Ranking minibinder variants against ferredoxin-NADP(+) reductase

This 91-residue minibinder covers a loop-rich surface of ferredoxin-NADP(+) reductase from Pseudomonadota, where a hydrophobic stretch is flanked by several arginines. All structures here are computer models, and the effects on binding are predicted from those interfaces rather than measured.

Target sequence: MNTLATRNADLPRSTTQTVTAVRRWTDTLLSLRIDRPDGFRFSPGHYVKLGLPAGADDAVWRPYSIVSVEADDELEFLIVLIPGGAFSEALAGIEPGHPVMLSSSIFGFFLEPQLSPGDTLWMLATGTGLGPYVSLLRTPGALDRYRRLILVHSVRLAAELAYRDELEALAVTDTRLRYLPIVTREAGASALSGRIPALIADGTLAQHAQTPLDPATGRVMVCGNPDFTTDMRALLNARDFVPCRRGNAGSMLFEKYW

Starting binder: EAVYLTFQDFLRLVNQNPEFFREFKRAAESDPELARRLGRRFKRYIEEQGYDPEAFAEHLLYYWQQYKDEDDDDILNYSEARVELLIRALR

Modelled complex:
């Protein structure tokens, strides 16, 4: 896969885009679609900043992973709303037709090609950490090098399982994909219960994935809150997984979301 | 107009300039005026390479935040205060 994101040098530093769709999963979790500037390029795993006005001549910028794909005429983001700020309040009321500012700079290095070749890709997420995996799974050819794909998404409430219908449908049509949702605060809402690190430690996750978590064949992406990524880093280090670091391919890759 | 800075460009700039990062680290502890001058010189270097220093600063902050709890980076083993000082100098 092409690891060179197309440079956006021919765009101004920021543009004003129009919201084209809003899907609300819960009161605090939404997917936002905006129109895409001509010439705007990215790769799965990149993030960009969205901006909203914050008084006269000021704007507040927040980073969001791009959930859509390069073939899409629009950009899509999975957003959790954090109470207590003008940015979150303005975003909570966002509707199609509203303007939003978009940074032309693309950031982030949660990029699947950094992983050394392997047989099985484990995509582990909490909360909005799901976003990069949806972009990868939607991108034709991006994951062709893997024989198995394991997507594990842990959320507090079942309503927070964003993209569930799409992911279930994908798992029917792509037999390599096992989609393993986990709901931690509603008993009986998912086949798996408990926290991802514990389910790895006791072998339950590998049983449900029907493949071992083994550094010889497995490649692991971990995206979510800082406690989750800290626990997973310790666990995978103890199992001889090797991190990607400064130009050296490895077998595990991490991104913390706040 | 500045060229978008990729993660690979960021890594290359760090790996090619280890003396700057070591000198900045030392200066940030004892000579804040020198640290600011070093930072402004590096900002110009980034601009001369055709890149946006803000993009570099954002990659630096993101990289440091992802790896700050792993104390094995021989170039970017920075305290939060040093990272903040460098980022301000680049902006």
């Amino acid at each position: 896969m092409n690891t060179l994101a197309t440079r956006n040098a021919d765009l101004p530093r920021s543009t004003t885009q129009t919201v084209t769709a809003v899907r609300r999963w819960t009161d605090t979790l939404l997917s936002l679609r905006i129109d895409r500037p001509d010439g705007f390029r990215f790769s799965p795993g990149h993030y960009v900043k969205l901006g909203l006005p914050a008084g006269a001549d000021d704007a507040v910028w927040r980073p969001y992973s791009i959930v859509s794909v390069e073939a899409d005429d629009e950009l899509e983001f999975l957003i959790v709303l954090i109470p207590g700020g003008a940015f979150s309040e303005a975003l909570a009321g966002i509707e199609p037709g509203h303007p939003v500012m978009l940074s032309s700079s693309i950031f982030g290095f949660f990029l699947e090609p950094q992983l050394s070749p392997g047989d099985t890709l484990w995509m582990l997420a909490t909360g909005t950490g799901l976003g990069p995996y949806v972009s990868l799974l939607r991108t034709p050819g991006a994951l062709d090098r893997y024989r198995r794909l394991i997507l594990v998404h842990s959320v507090r409430l079942a309503a927070e399982l964003a993209y569930r219908d799409e992911l279930e449908a994908l798992a029917v049509t792509d037999t390599r994909l096992r989609y393993l949702p986990i709901v931690t605060r509603e008993a009986g809402a998912s086949a798996l219960s408990g926290r991802i690190p514990a389910l790895i430690a006791d072998g339950t996750l590998a049983q449900h994935a029907q493949t071992p978590l083994d550094p010889a064949t497995g490649r692991v992406m971990v995206c979510g809150n800082p406690d989750f990524t800290t626990d997973m880093r310790a666990l995978l280090n103890a199992r001889d997984f090797v991190p990607c670091r400064r130009g050296n391919a490895g077998s595990m890759l991490f991104e913390k979301y706040w | 107009e500045a060229v978008y800075l990729t993660f690979q460009d960021f890594l290359r700039l760090v790996n090619q300039n280890p003396e700057f990062f070591r000198e900045f680290k030392r200066a940030a502890e004892s000579d804040p005026e020198l640290a600011r001058r070093l930072g402004r010189r590096f900002k110009r270097y980034i601009e001369e390479q055709g890149y946006d220093p803000e993009a570099f600063a954002e990659h630096l902050l993101y990289y440091w935040q992802q790896y700050k709890d792993e104390d094995d980076d021989d170039i970017l083993n920075y305290s939060e205060a040093r990272v903040e000082l460098l980022i301000r100098a680049l902006r």

At the start, binder Tyr4 lies against target Ile106, while the binder's first and fourth helices cover target Phe107 to Phe109. An acidic binder loop meets target Arg233, Arg245 and Arg246. Each candidate is made from, and compared with, the best design so far, called the reference. Mutations are always in the binder.

Leu5 to Phe with Asp71 to Glu ranks higher and becomes the reference. The binder shifts, and loop residue 5, which only grazed target Ile106, now forms a backbone hydrogen bond with it. Position 71 has no stable contact either way, so Phe5 is the likelier contributor, though the two are not separated.

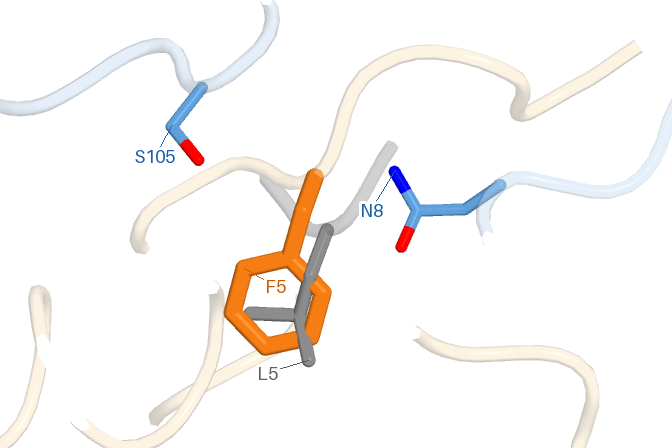
Leu5 to Phe near target Asn8 and Ser105, with the old binder overlaid on the new pose (old side chain gray, new orange, target blue). Only one of the repeated predictions is pictured each time, with dashes for its possible hydrogen bonds; the text goes by what most predictions agree on, which may be fewer bonds.

His59 to Leu with Glu70 to Phe is predicted to bind far worse. In the reference, His59 on helix 4 touches target Phe107 and hydrogen-bonds to the Ile106 backbone, while Glu70 pairs with target Arg233. Neither hydrophobic replacement can make those polar bonds, which may explain why the candidate cannot be placed reliably.

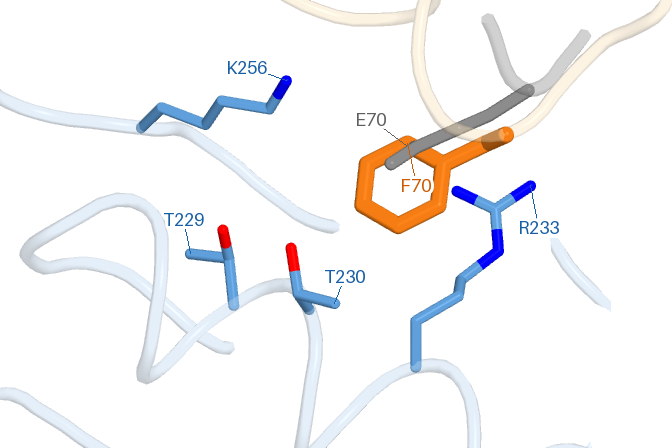
Glu70 to Phe, with target Thr229, Thr230, Arg233 and Lys256.

Combining Phe5 to Ile, Asp52 to Arg and Asp73 to Gly ranks much lower, with no dependable binding geometry. The two loop aspartates had formed salt bridges with target Arg13 and Arg246, respectively. Removing both and putting a positive charge near Arg13 plausibly hurts.

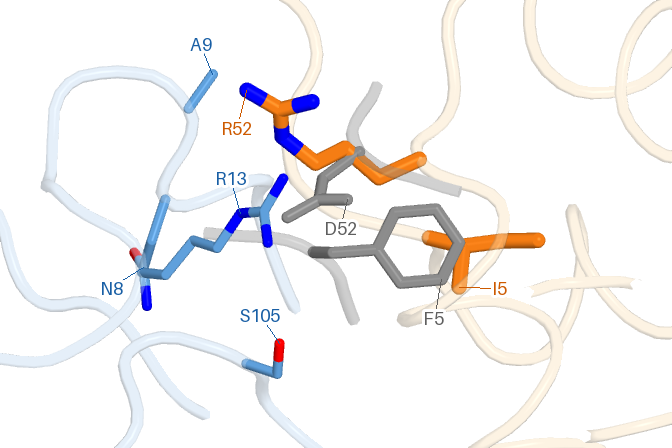
Asp52 to Arg and Phe5 to Ile, with target Asn8, Ala9, Arg13 and Ser105.

The candidate carrying Glu1 to Gln, Tyr62 to Arg and Asp73 to Asn comes out far behind in the prediction. Its placement is uncertain. Arginine would bring charge to where Tyr62 rests on target Tyr47 and Phe107 to Phe109, and asparagine cannot keep the salt bridge to target Arg246. Either could be costly.

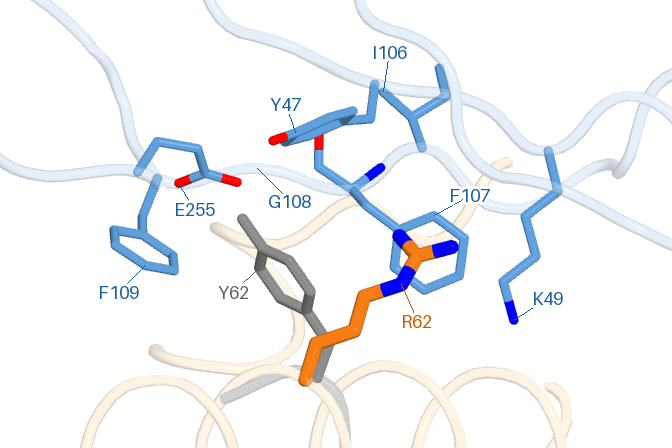
Tyr62 to Arg overlaid on the earlier pose, near target Tyr47, Phe107, Phe109 and Glu255.

Tyr62 to Ala alone ranks far higher and is carried forward. This helix 4 position gives up a hydrogen bond to target Glu255 and keeps only its contact with Phe109. Nearby, binder Tyr63 now reaches target Phe109, and binder Gln66 bonds to the backbone of target Lys256. The small side chain probably lets the helix seat better.

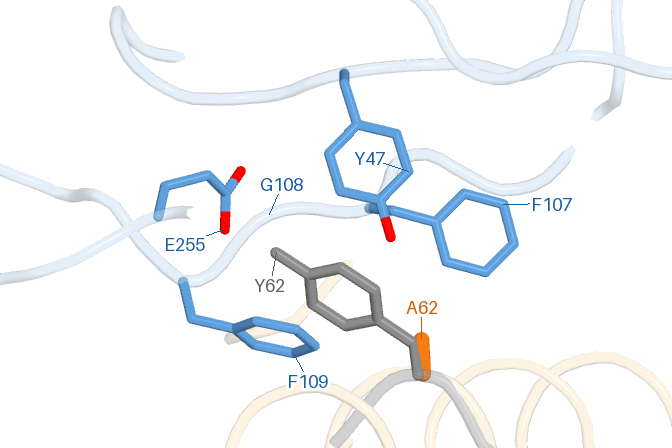
Tyr62 to Ala, with target Tyr47, Phe107, Phe109 and Glu255.

With Phe7 to Val, Asp52 to Tyr and Glu71 to Asp, predicted binding is much worse. Val7 in helix 1 no longer reaches target Leu111, and residue 71 switches its salt bridge from target Arg233 to Arg245. Tyr52 gains hydrogen bonds to the target backbone but loses the charge pairing with Arg13. No single mutation can be blamed.

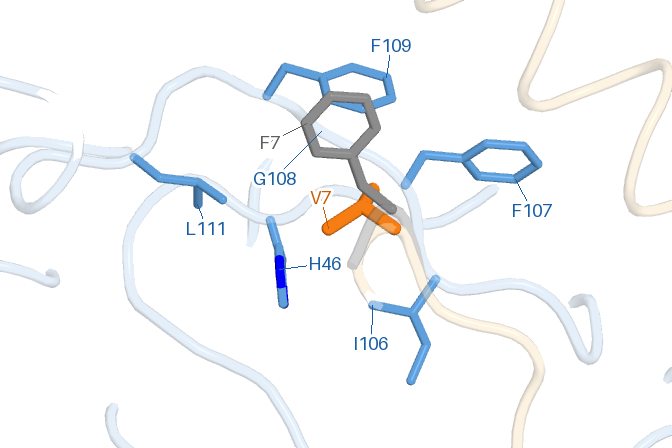
Phe7 to Val, with target His46, Gly108, Phe109 and Leu111.

Changing Tyr4 to Leu ranks far lower. The tyrosine, in the binder's N-terminal loop, nestles among target Leu11, Gly39, Phe40, Ser104 and Ile106. Leucine contacts only target Arg7, suggesting that hydrophobicity alone is not enough to occupy this pocket.

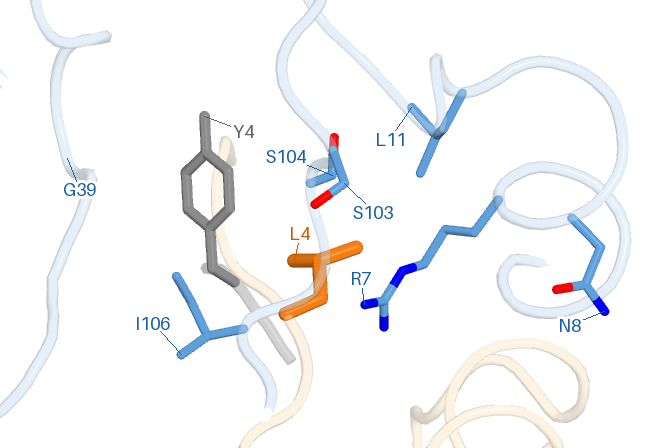
Tyr4 to Leu, with target Arg7, Leu11, Gly39, Ser104 and Ile106.

Tyr4 to Phe together with Ile75 to Pro also falls far behind in the prediction. Phenylalanine stays in the pocket, and Pro75 leans on target Arg246, but binder Asp73 loses its salt bridge to that arginine. The cost could lie in the missing hydroxyl or in proline constraining the acidic loop.

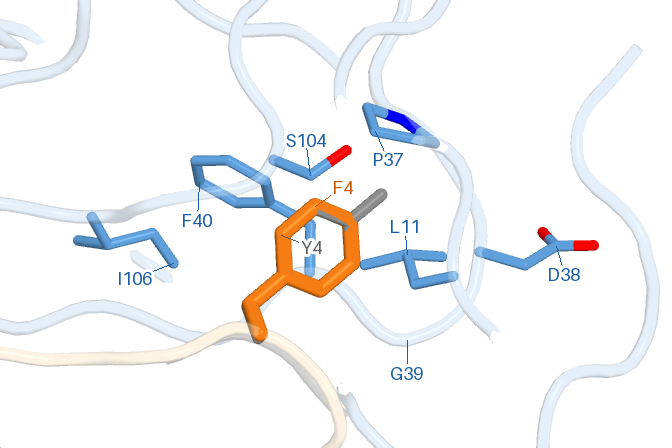
Tyr4 to Phe, with target Leu11, Pro37, Phe40 and Ile106.

A candidate with Ala2 to Ile, Tyr4 to Phe and Gln8 to Asn ranks much lower. Ile2 gains contacts with target Ser14, Thr15 and Ser104, Phe4 occupies the pocket, and residue 8 remains marginal, so the contacts do not explain the drop. Both Phe4 candidates fare poorly, hinting that the hydroxyl matters, but neither isolates it.

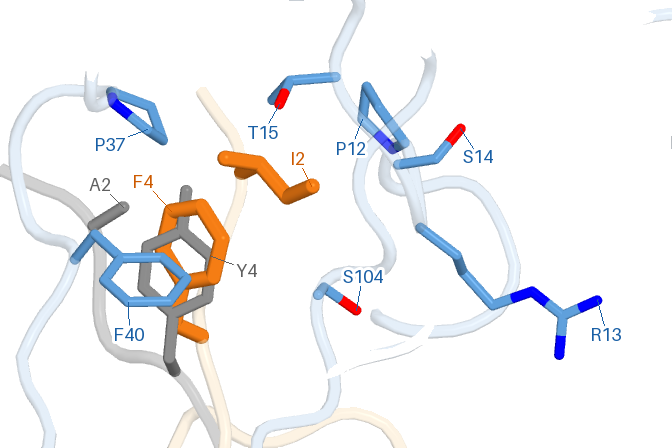
Tyr4 to Phe and Ala2 to Ile, with target Ser14, Thr15, Phe40 and Ser104.

Ala62 to Trp is predicted to bind far worse. Tryptophan hydrogen-bonds to target Tyr47 and spreads over Phe107 to Phe109, yet binder Gln66 loses its bond to target Lys256. As with tyrosine, bulk here seems to add local contact at the expense of the helix's overall fit.

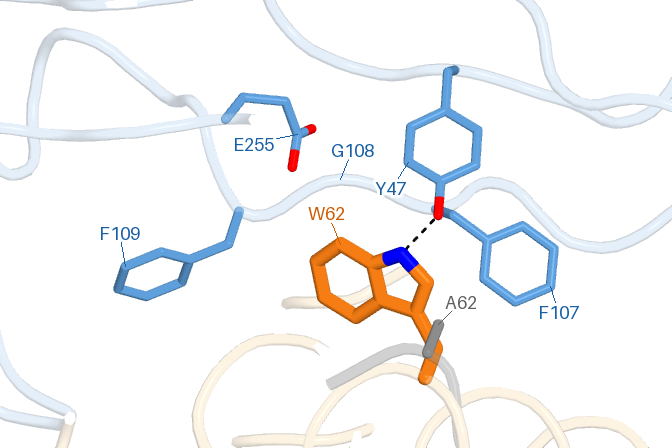
Ala62 to Trp, with target Tyr47, Phe107, Gly108 and Phe109.

Mutating Gly50 to Met puts the candidate far lower in the ranking, without a trustworthy pose. This loop glycine makes backbone hydrogen bonds with target Asn8 and Ala9. A side chain may crowd that pairing or disfavor the backbone shape it needs.

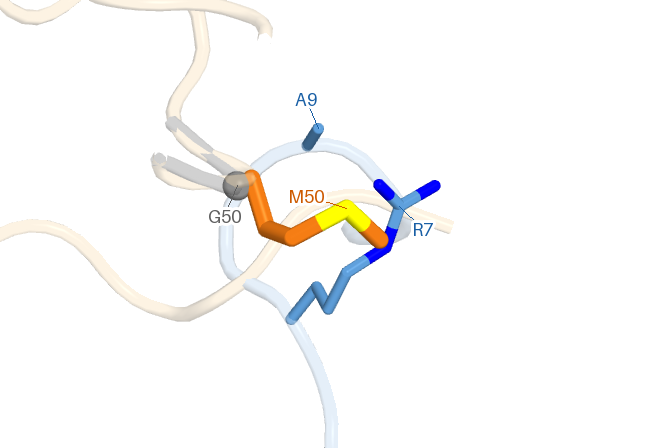
Gly50 to Met overlaid on the earlier pose, with target Arg7 and Ala9.

Ala2 to Gln plus Gly50 to Ile likewise ranks far lower and cannot be placed with confidence. Ala2 had no lasting target contact, so the loss of glycine is the likelier cause, consistent with the methionine result.

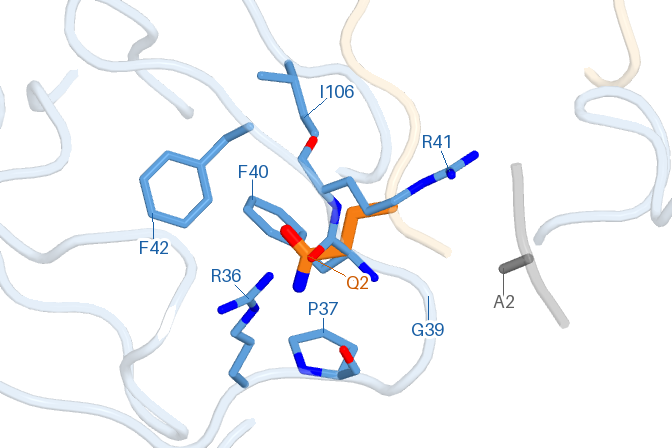
Ala2 to Gln overlaid on the earlier pose, near target Pro37, Phe40 and Arg41.

Phe5 to Thr comes out far behind in the prediction. Phenylalanine touches target Asn8 and pairs with the backbone of Ile106, whereas threonine holds neither. Since threonine has the same backbone groups, the ring presumably helps position the loop.

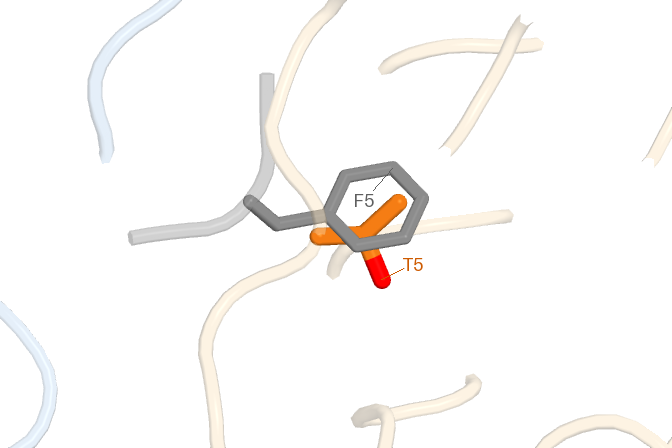
Phe5 to Thr, with the old binder overlaid on the new pose and no target residue close enough to draw.

For Glu47 to Asp, in helix 3, predicted binding is much worse and the pose is unreliable. The mutation keeps the charge and shortens a side chain that only brushes target Arg7. The contacts offer no clear explanation.

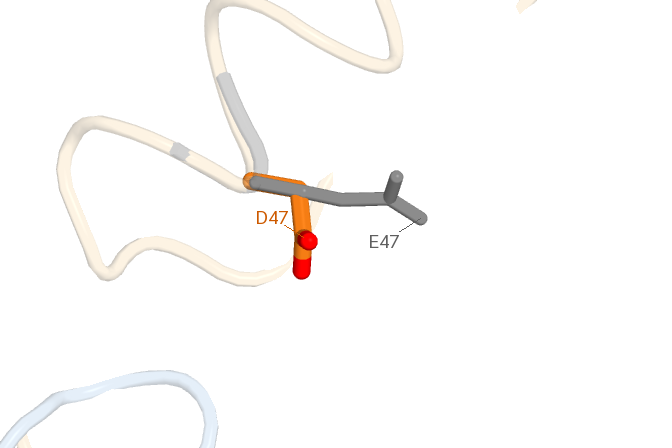
Glu47 to Asp overlaid on the earlier pose, with no target residue close enough to draw.

Tyr4 to Ser ranks far lower. Serine leaves the pocket and merely grazes target Asn8, while binder Gly50 and Asp52 lose their hydrogen bonds to that residue. A hydroxyl without the ring appears insufficient.

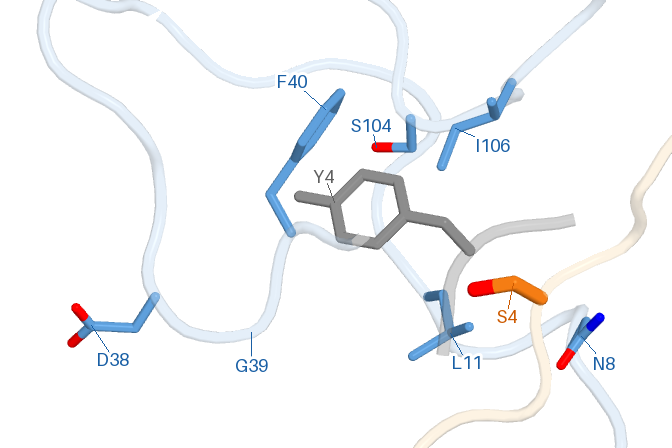
Tyr4 to Ser, with target Asn8, Gly39, Phe40 and Ile106.

Together, Glu1 to Asp, Leu11 to Asp and Ala55 to Tyr rank about level with the reference, which stays. Asp11 adds a salt bridge to target Arg246, and Tyr55 on helix 4 reaches target Asn8, Arg13, Ser104 and Ser105. Losses elsewhere, including the bond from binder Glu58 to target Ser105, may offset these gains.

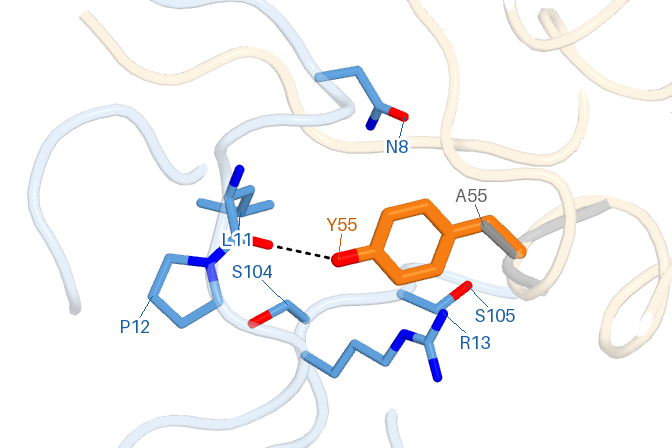
Ala55 to Tyr, with target Asn8, Arg13, Ser104 and Ser105.

The combination of Glu1 to Gln, Ala2 to Ile and Phe7 to Ser comes out ahead in the prediction and becomes the reference. Gln1 stays peripheral, while Ile2 settles against target Pro12, Ser14, Thr15 and Ser104. Ser7 gives up the ring's contact with target Leu111 but hydrogen-bonds to His46 and the backbones of Ile106 and Gly108. The pose shifts, and binder Phe5 adds a backbone bond to target Ser104. A small polar residue may let this segment lie closer, although the credit belongs to the set.

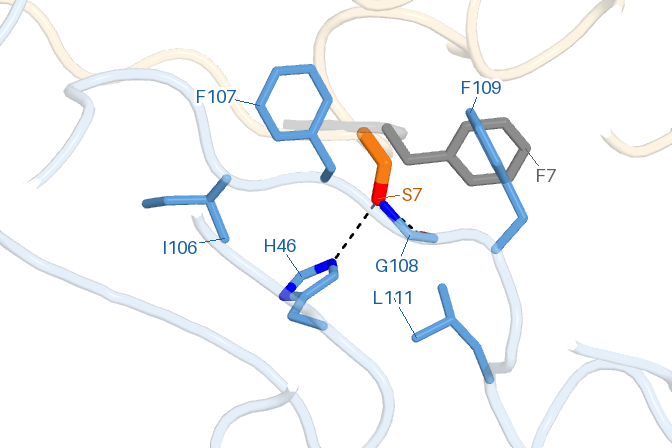
Phe7 to Ser, with target His46, Ile106, Gly108 and Phe109.

That candidate is the best overall, ranking far above the start with a confidently predicted interface. It carries Glu1 to Gln, Ala2 to Ile, Leu5 to Phe, Phe7 to Ser, Tyr62 to Ala and Asp71 to Glu.

Final binder: QIVYFTSQDFLRLVNQNPEFFREFKRAAESDPELARRLGRRFKRYIEEQGYDPEAFAEHLLAYWQQYKDEEDDDILNYSEARVELLIRALR

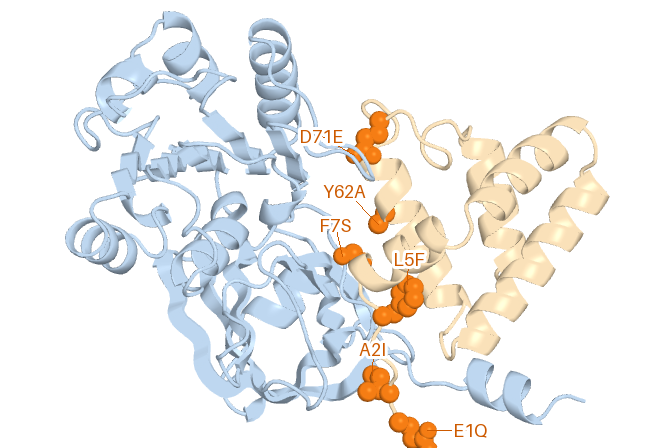
The final complex, with the target pale blue, the binder pale orange and side chains that differ from the start as orange spheres.

Against this target, the predictions favor a binder whose N-terminal segment pairs with the backbone of target Ser104 and Ile106. Binder position 4 does best as tyrosine, filling the pocket by target Phe40, and position 5 as phenylalanine. Hydrophobic Ile2 and small, polar Ser7 are favored as part of a combination. Binder Phe10, Leu11, Tyr63 and Tyr67 supply hydrophobic cover for target Phe109, while position 62 is best kept small.

Around that core, the models favor acidic binder residues at 52, 70 and 73, facing target Arg13, Arg233 and Arg246, though these were changed only alongside other mutations. They argue against replacing binder Gly50, shortening Glu47, removing the ring at 4 or 5, or enlarging residue 62 just to touch more of the target.